# Nanobody recognition of an S4 domain-containing protein

The target is an RNA-binding S4 domain-containing protein from an unclassified member of candidate division Zixibacteria, and its sequence here may cover just one domain.

Target sequence: MRIDRYLSVARIFKSRSLAAEAASSSMVYIDNMPAKPSKEVRAGMIVEIDTPRFYKKIRILLSPRGNVGKKEAAALFELMEERTKN

Starting nanobody: QLQLVESGGGLVQPGGSLRLSCEASGFTGIIDYMYWYRQAPGKQRELVAFILYDNTTRYADSVKGRFTISRDNAKNTVYLQMNSLRPEDTAIYYCVTLVFRGSTANRYWGKGTPVTVSS

Predicted complex (target, then binder):
Amino acid sequence: MRIDRYLSVARIFKSRSLAAEAASSSMVYIDNMPAKPSKEVRAGMIVEIDTPRFYKKIRILLSPRGNVGKKEAAALFELMEERTKN
Amino acid sequence: QLQLVESGGGLVQPGGSLRLSCEASGFTGIIDYMYWYRQAPGKQRELVAFILYDNTTRYADSVKGRFTISRDNAKNTVYLQMNSLRPEDTAIYYCVTLVFRGSTANRYWGKGTPVTVSS
Repeated sequence: MRIDRYLSVARIFKSRSLAAEAASSSMVYIDNMPAKPSKEVRAGMIVEIDTPRFYKKIRILLSPRGNVGKKEAAALFELMEERTKN
Repeated sequence: QLQLVESGGGLVQPGGSLRLSCEASGFTGIIDYMYWYRQAPGKQRELVAFILYDNTTRYADSVKGRFTISRDNAKNTVYLQMNSLRPEDTAIYYCVTLVFRGSTANRYWGKGTPVTVSS
């Protein structure tokens, strides 16, 4: 699954378009490297999302095959660090 | 006080089976998220399976078709039936739950139960 889709399916962003825009703007890092929206994700990858509104660092636990329910979405990753911004 | 207690680990031959149990106590309300993780020596911990209160289940690709997660909500207990065990399944198996406080989620870990698959 692409990182832009993953971040939307995991409900870190409200839409795939917002996730793709963040990645295109160098706000998404995978294993310490900037990620293009098309980067494929795998279990075990460390993702950092650093936007003007928030910072999150996650470990990918599962890459689902498609959309999932809200409760399942929270189980797809392990939240390692998070900070809210002004 | 929140506790997760795993049991059922041991030594087993390749092709064998084990059933792990995890009993949760001290939690208030519904325990929605129950996980099995494992960690082999020198490796990062990895998810094995999770189950939600409504019995939605998901599995890591490495265990699909061999392992079955289930839960008994009346007993606050989660199980992992492990069939067709392989040497690469050797690890310490941890029961884990996710507890929300507002929008913040915390993972609570059991002490683990060791599983060794060897001839």

The site comprises a helical stretch (target K71, E72, A74, A75 and L76), strand residues (target R59, F77, E78 and L79) and loop residues (target L61, L62 and R65). Numbering runs sequentially along each chain, without an antibody scheme, and residues not marked as the target's belong to the nanobody.

At the start, D32 and Y33 of CDR1 meet the target helix, while F50 and R58 of CDR2 span target L62 and E72. Framework residues Y37 and L47 cover target L61, and R107 of CDR3 reaches the strand at target F77 and E78.

Every structure and outcome here reflects a computed picture of the interface, and none is a laboratory measurement. Each design is made from the best design so far and compared with it.

## 1. T56K and R58E

These two CDR2 swaps are computed to be strongly unfavorable. R58 lies against target L62 and forms a salt bridge with target E72, which T56 only grazes. The variant has no reliable modelled placement, so its contacts are unknown. A glutamate at 58 would turn attraction to target E72 into repulsion, and the new lysine apparently cannot compensate.

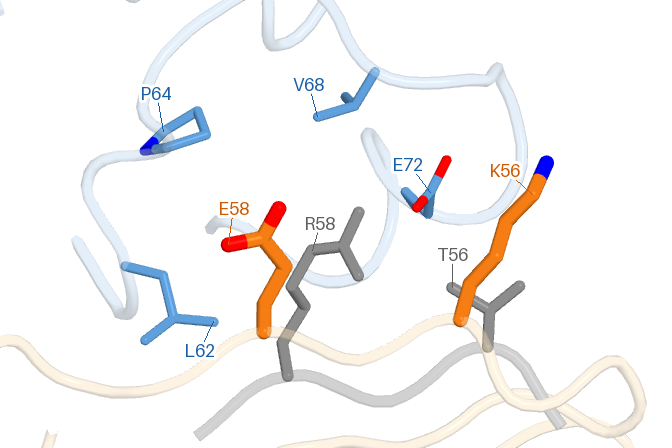
R58E and T56K, with old side chains in gray, new ones in orange, and target L62, P64, V68 and E72 in blue. These views use one predicted model apiece and draw its polar contacts as dashes; the text counts only contacts that most of the models share.

## 2. D32E and F50N

Pairing D32E in CDR1 with F50N in CDR2 is computed to be highly unfavorable. D32 forms a salt bridge with target K71, and the F50 ring rests on target L62, E72 and A75. No dependable arrangement emerges after the swaps. Glutamate keeps the charge, whereas asparagine gives up a broad nonpolar surface, making F50N the likelier cause.

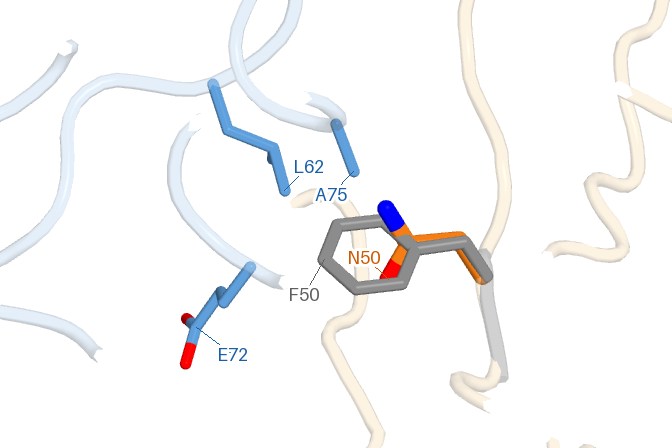
F50N beside target L62, E72 and A75, with the variant laid onto the earlier design's pose.

## 3. D32T and N55G

With D32T in CDR1 and N55G in CDR2, the design is computed to be favorable. Threonine loses the salt bridge to target K71 and only brushes that residue, while position 55 makes no lasting contact before or after. The contacts do not explain the gain, though glycine may ease a turn in CDR2. Both swaps are carried forward.

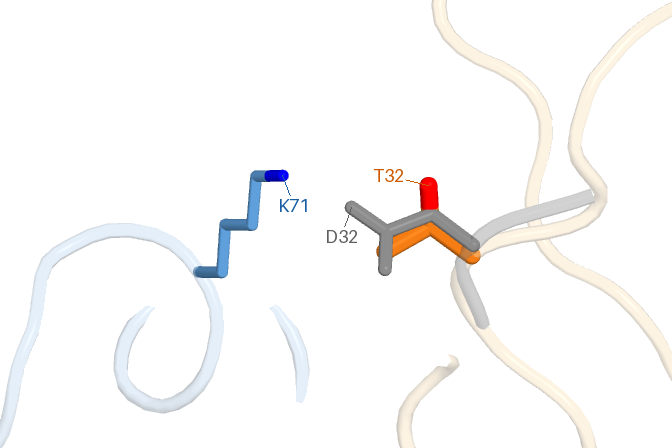
D32T beside target K71.

## 4. R58L and R107W

The combination of R58L in CDR2 and R107W in CDR3 is computed to be very unfavorable. Leucine cannot keep the salt bridge to target E72. Tryptophan replaces an arginine that hydrogen-bonds to the backbone of target F77 and lies along target E78. The variant cannot be placed with confidence, and losing either arginine could be responsible.

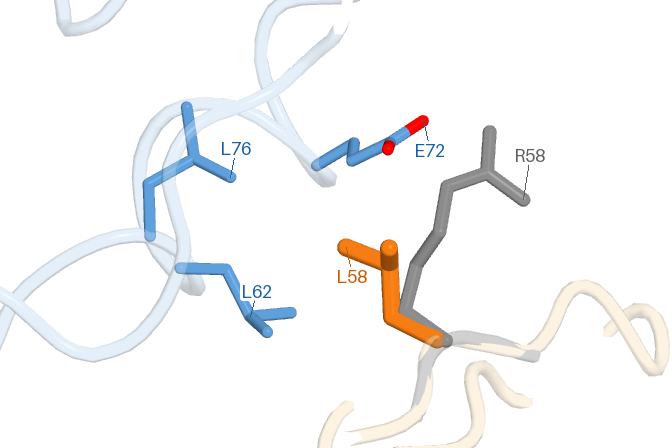
R58L near target L62, E72 and L76, superimposed on the earlier design's pose.

## 5. I30T and Y33V

These CDR1 swaps are computed to be about neutral and are not kept. Position 30 has no steady contact as either residue. Y33 rests on target K71, A74 and A75 and hydrogen-bonds to the lysine's backbone, whereas valine reaches only target A75.

Nearby, Y35 gains a hydrogen bond to the backbone of target A75, while F50 and R58 lose their packing against target L62. The new bond may offset the losses.

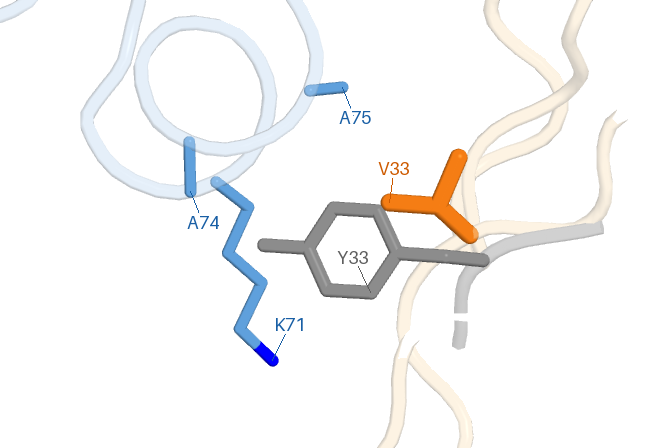
Y33V beside target K71, A74 and A75.

## 6. Y33V and Y59F

Joined to Y59F in CDR2, Y33V gives a design computed to be strongly unfavorable. Valine again keeps only target A75, and position 59 skims target L62 with or without its hydroxyl. This time Y35 meets target L61 and gains no backbone hydrogen bond. F50 leaves target E72, and framework R45 moves away from the like charge of target R59. Comparison with design 5 casts suspicion on Y59F, although its own slight contact offers no explanation.

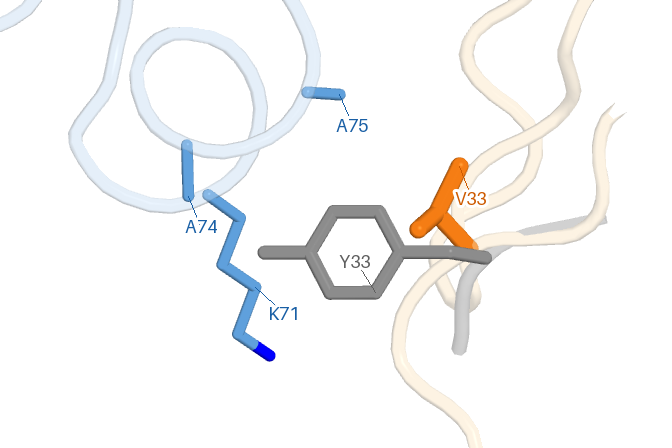
Y33V with target K71, A74 and A75.

## 7. T32D and Y33W

Making T32D and Y33W together in CDR1 is computed to be markedly unfavorable. The variant has no trustworthy placement to set against the light touch of T32 on target K71 or the packing of Y33 on the helix. Aspartate is accommodated in the starting design, so tryptophan is the more probable problem. It lacks the tyrosine hydroxyl and may be too bulky against target A74 and A75.

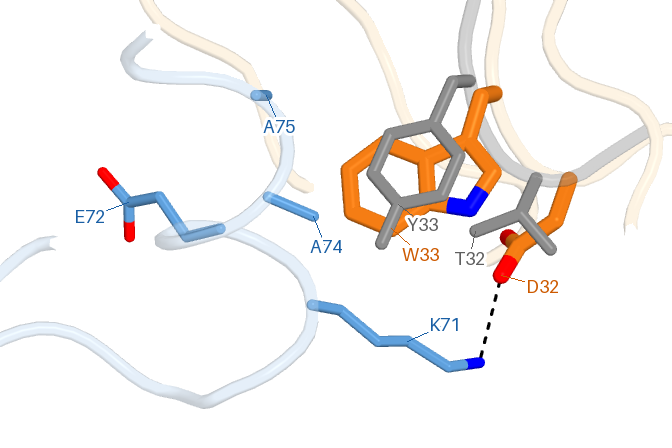
Y33W and T32D near target K71, E72, A74 and A75.

## 8. Y33A and R107L

The design carrying Y33A in CDR1 and R107L in CDR3 is computed to be very unfavorable. Alanine removes the ring that covers target K71, A74 and A75, and leucine brings no polar side chain to target F77 and E78. The resulting geometry is uncertain, plausibly because the helix and strand contacts are stripped back at once.

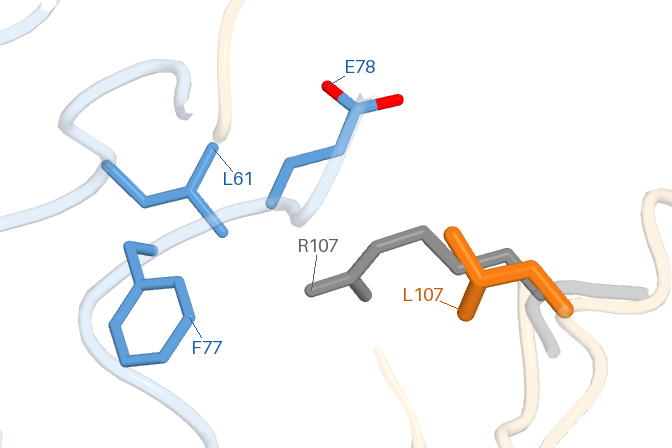
R107L near target L61, F77 and E78, overlaid on the earlier design's pose.

## 9. Y33V and T57A

Y33V in CDR1 together with T57A in CDR2 is computed to be favorable. As in design 5, valine retains only target A75, Y35 gains a hydrogen bond to that residue's backbone, and F50 and R58 lose their packing on target L62. Neither threonine nor alanine at 57 steadily touches the target.

Y33V thus accompanies neutral, unfavorable and favorable outcomes, so its partner swap seems to matter. T57A may act indirectly, through the shape of CDR2. This becomes the best design so far.

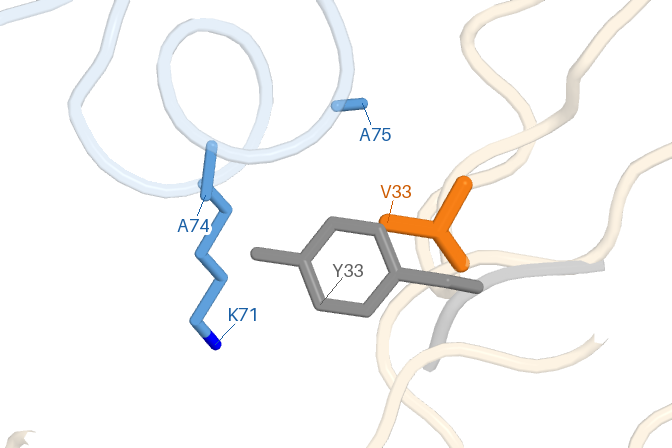
Y33V alongside target K71, A74 and A75.

## 10. T32D and F50Y

Introducing T32D in CDR1 and F50Y in CDR2 is computed to be favorable. T32 by now rests against target K71, and aspartate keeps that contact while restoring the salt bridge. F50 lies on target E72, A75 and L76. Tyrosine keeps the first two, exchanges target L76 for L62, and adds a hydrogen bond to target E72.

Each swap gives a charged helix residue a polar partner while preserving packing, so either or both may contribute. Both are carried forward.

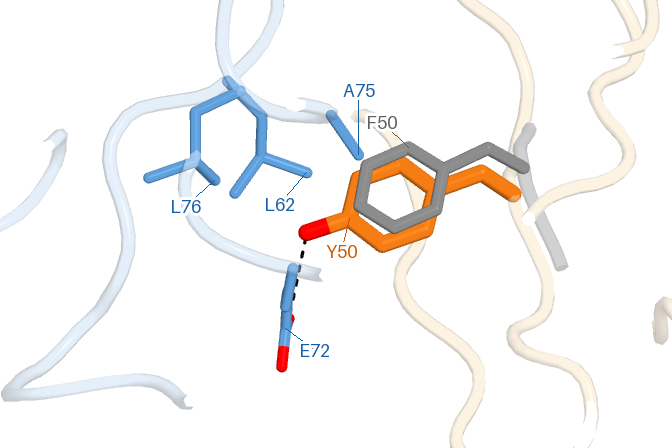
F50Y among target L62, E72, A75 and L76.

## 11. T56N and F100D

The swaps T56N in CDR2 and F100D in CDR3 are computed to be unfavorable. Position 56 grazes target E72 either way. F100 lies against target K71 and A74, but aspartate holds no steady contact despite the lysine's opposite charge. This spot seems to suit a ring that can cover the lysine's hydrocarbon stem and the alanine's methyl group.

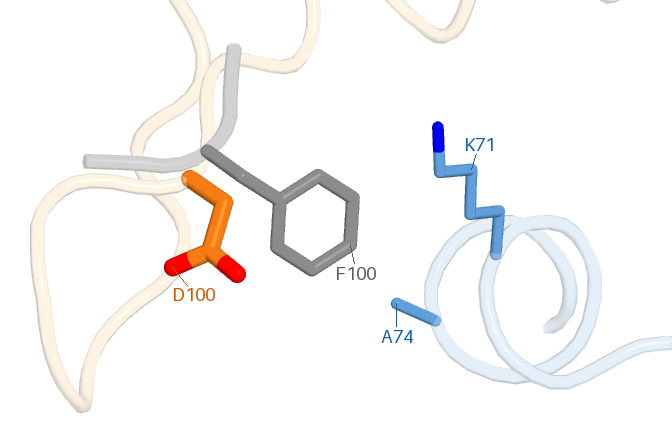
F100D beside target K71 and A74.

## 12. R58Y and F100W

With R58Y in CDR2 and F100W in CDR3, the result is computed to be highly unfavorable. Tyrosine cannot reproduce the salt bridge to target E72, and tryptophan may crowd the place F100 occupies on target K71 and A74. No reliable complex is predicted, as with the earlier replacements of R58, which points toward the lost charge.

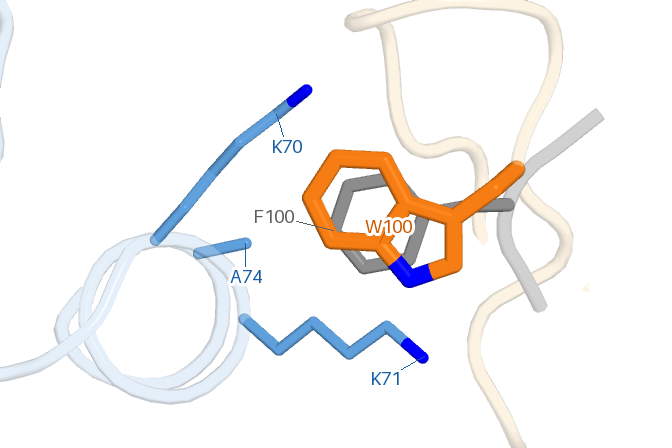
F100W near target K70, K71 and A74.

## 13. Y59F and R107I

Combining Y59F in CDR2 with R107I in CDR3 is computed to be strongly unfavorable. Y59 has only a glancing contact with target L62, while R107 engages target F77 and E78. The new contacts are unresolved. Both positions are also changed in earlier unfavorable designs, so neither can be singled out.

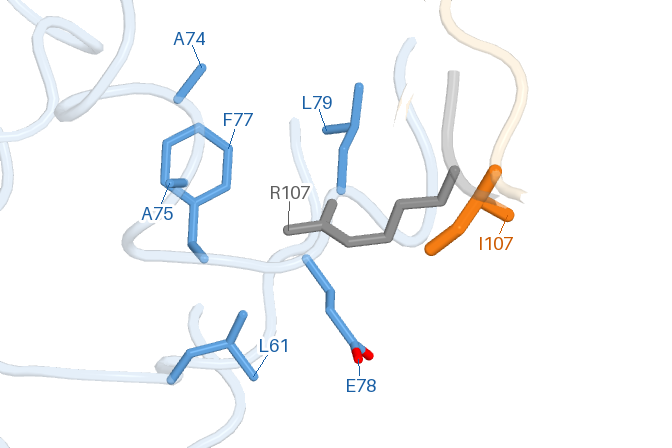
R107I near target L61, F77, E78 and L79, laid onto the earlier design's pose.

## 14. Y50F and R107V

Y50F in CDR2 plus R107V in CDR3 is computed to be markedly unfavorable. Phenylalanine has no hydroxyl to offer target E72, and valine lacks arginine's reach toward target F77 and E78. The variant finds no convincing placement. Since earlier designs dock with F50, R107V probably does more of the damage.

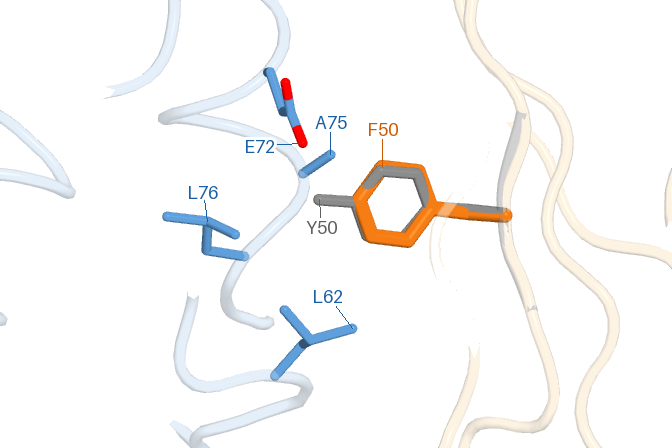
Y50F among target L62, E72, A75 and L76, superimposed on the earlier design's pose.

## 15. F100P and R107I

These two CDR3 swaps are computed to be very unfavorable. They remove both the aromatic ring on target K71 and A74 and the arginine at the target strand. Proline may also bend the loop differently, but the modelled complex is too uncertain to tell.

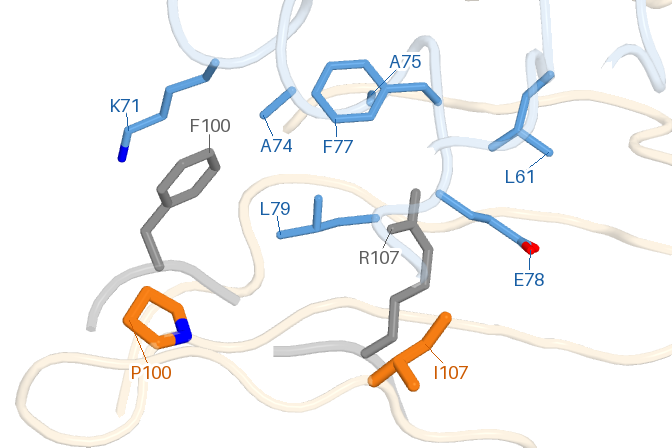
R107I and F100P near target K71, A74, F77 and E78, overlaid on the earlier design's pose.

## 16. M34F and R107V

The pairing of M34F in CDR1 with R107V in CDR3 is computed to be highly unfavorable. M34 has no steady target contact, though a rigid ring there could disturb the nanobody's own core. The variant's position on the target is unresolved, and losing the R107 contacts with target F77 and E78 is again a plausible cause.

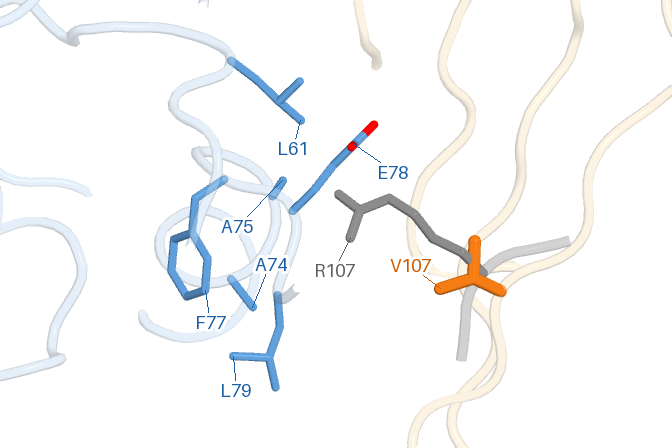
R107V near target L61, F77, E78 and L79, laid onto the earlier design's pose.

## The best design and what the target wants

Design 10 is the best overall. It differs from the start by Y33V, F50Y, N55G and T57A, with position 32 back at aspartate. It is computed to be far more favorable than the start, and its interface is predicted with moderate confidence.

Final nanobody: QLQLVESGGGLVQPGGSLRLSCEASGFTGIIDVMYWYRQAPGKQRELVAYILYDGTARYADSVKGRFTISRDNAKNTVYLQMNSLRPEDTAIYYCVTLVFRGSTANRYWGKGTPVTVSS

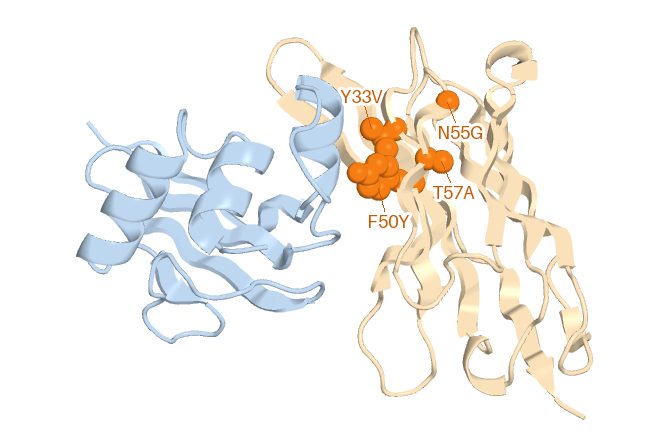
The whole final complex, with the target in pale blue, the nanobody in pale orange and side chains that differ from the start as orange spheres.

The predictions favor matching charges around a nonpolar patch: D32 for target K71, R58 for target E72, and R45 for target E78, with R107 bonding to the backbone of target F77. They favor tyrosine at 50, which both packs and hydrogen-bonds, and phenylalanine at 100 against target K71 and A74. A compact valine can serve at 33 when Y35 bonds to the backbone of target A75, while framework Y37 and L47 cover the target's loop leucines. Small residues at 55 and 57 accompany gains without making steady contact.

The predictions argue most consistently against replacing R58 or R107, since every design that does so is strongly unfavorable. They also disfavor asparagine at 50, aspartate or proline at 100, tryptophan at 33 or 100, and phenylalanine at 59. Because the swaps all come in pairs, each of these single-position preferences remains an inference.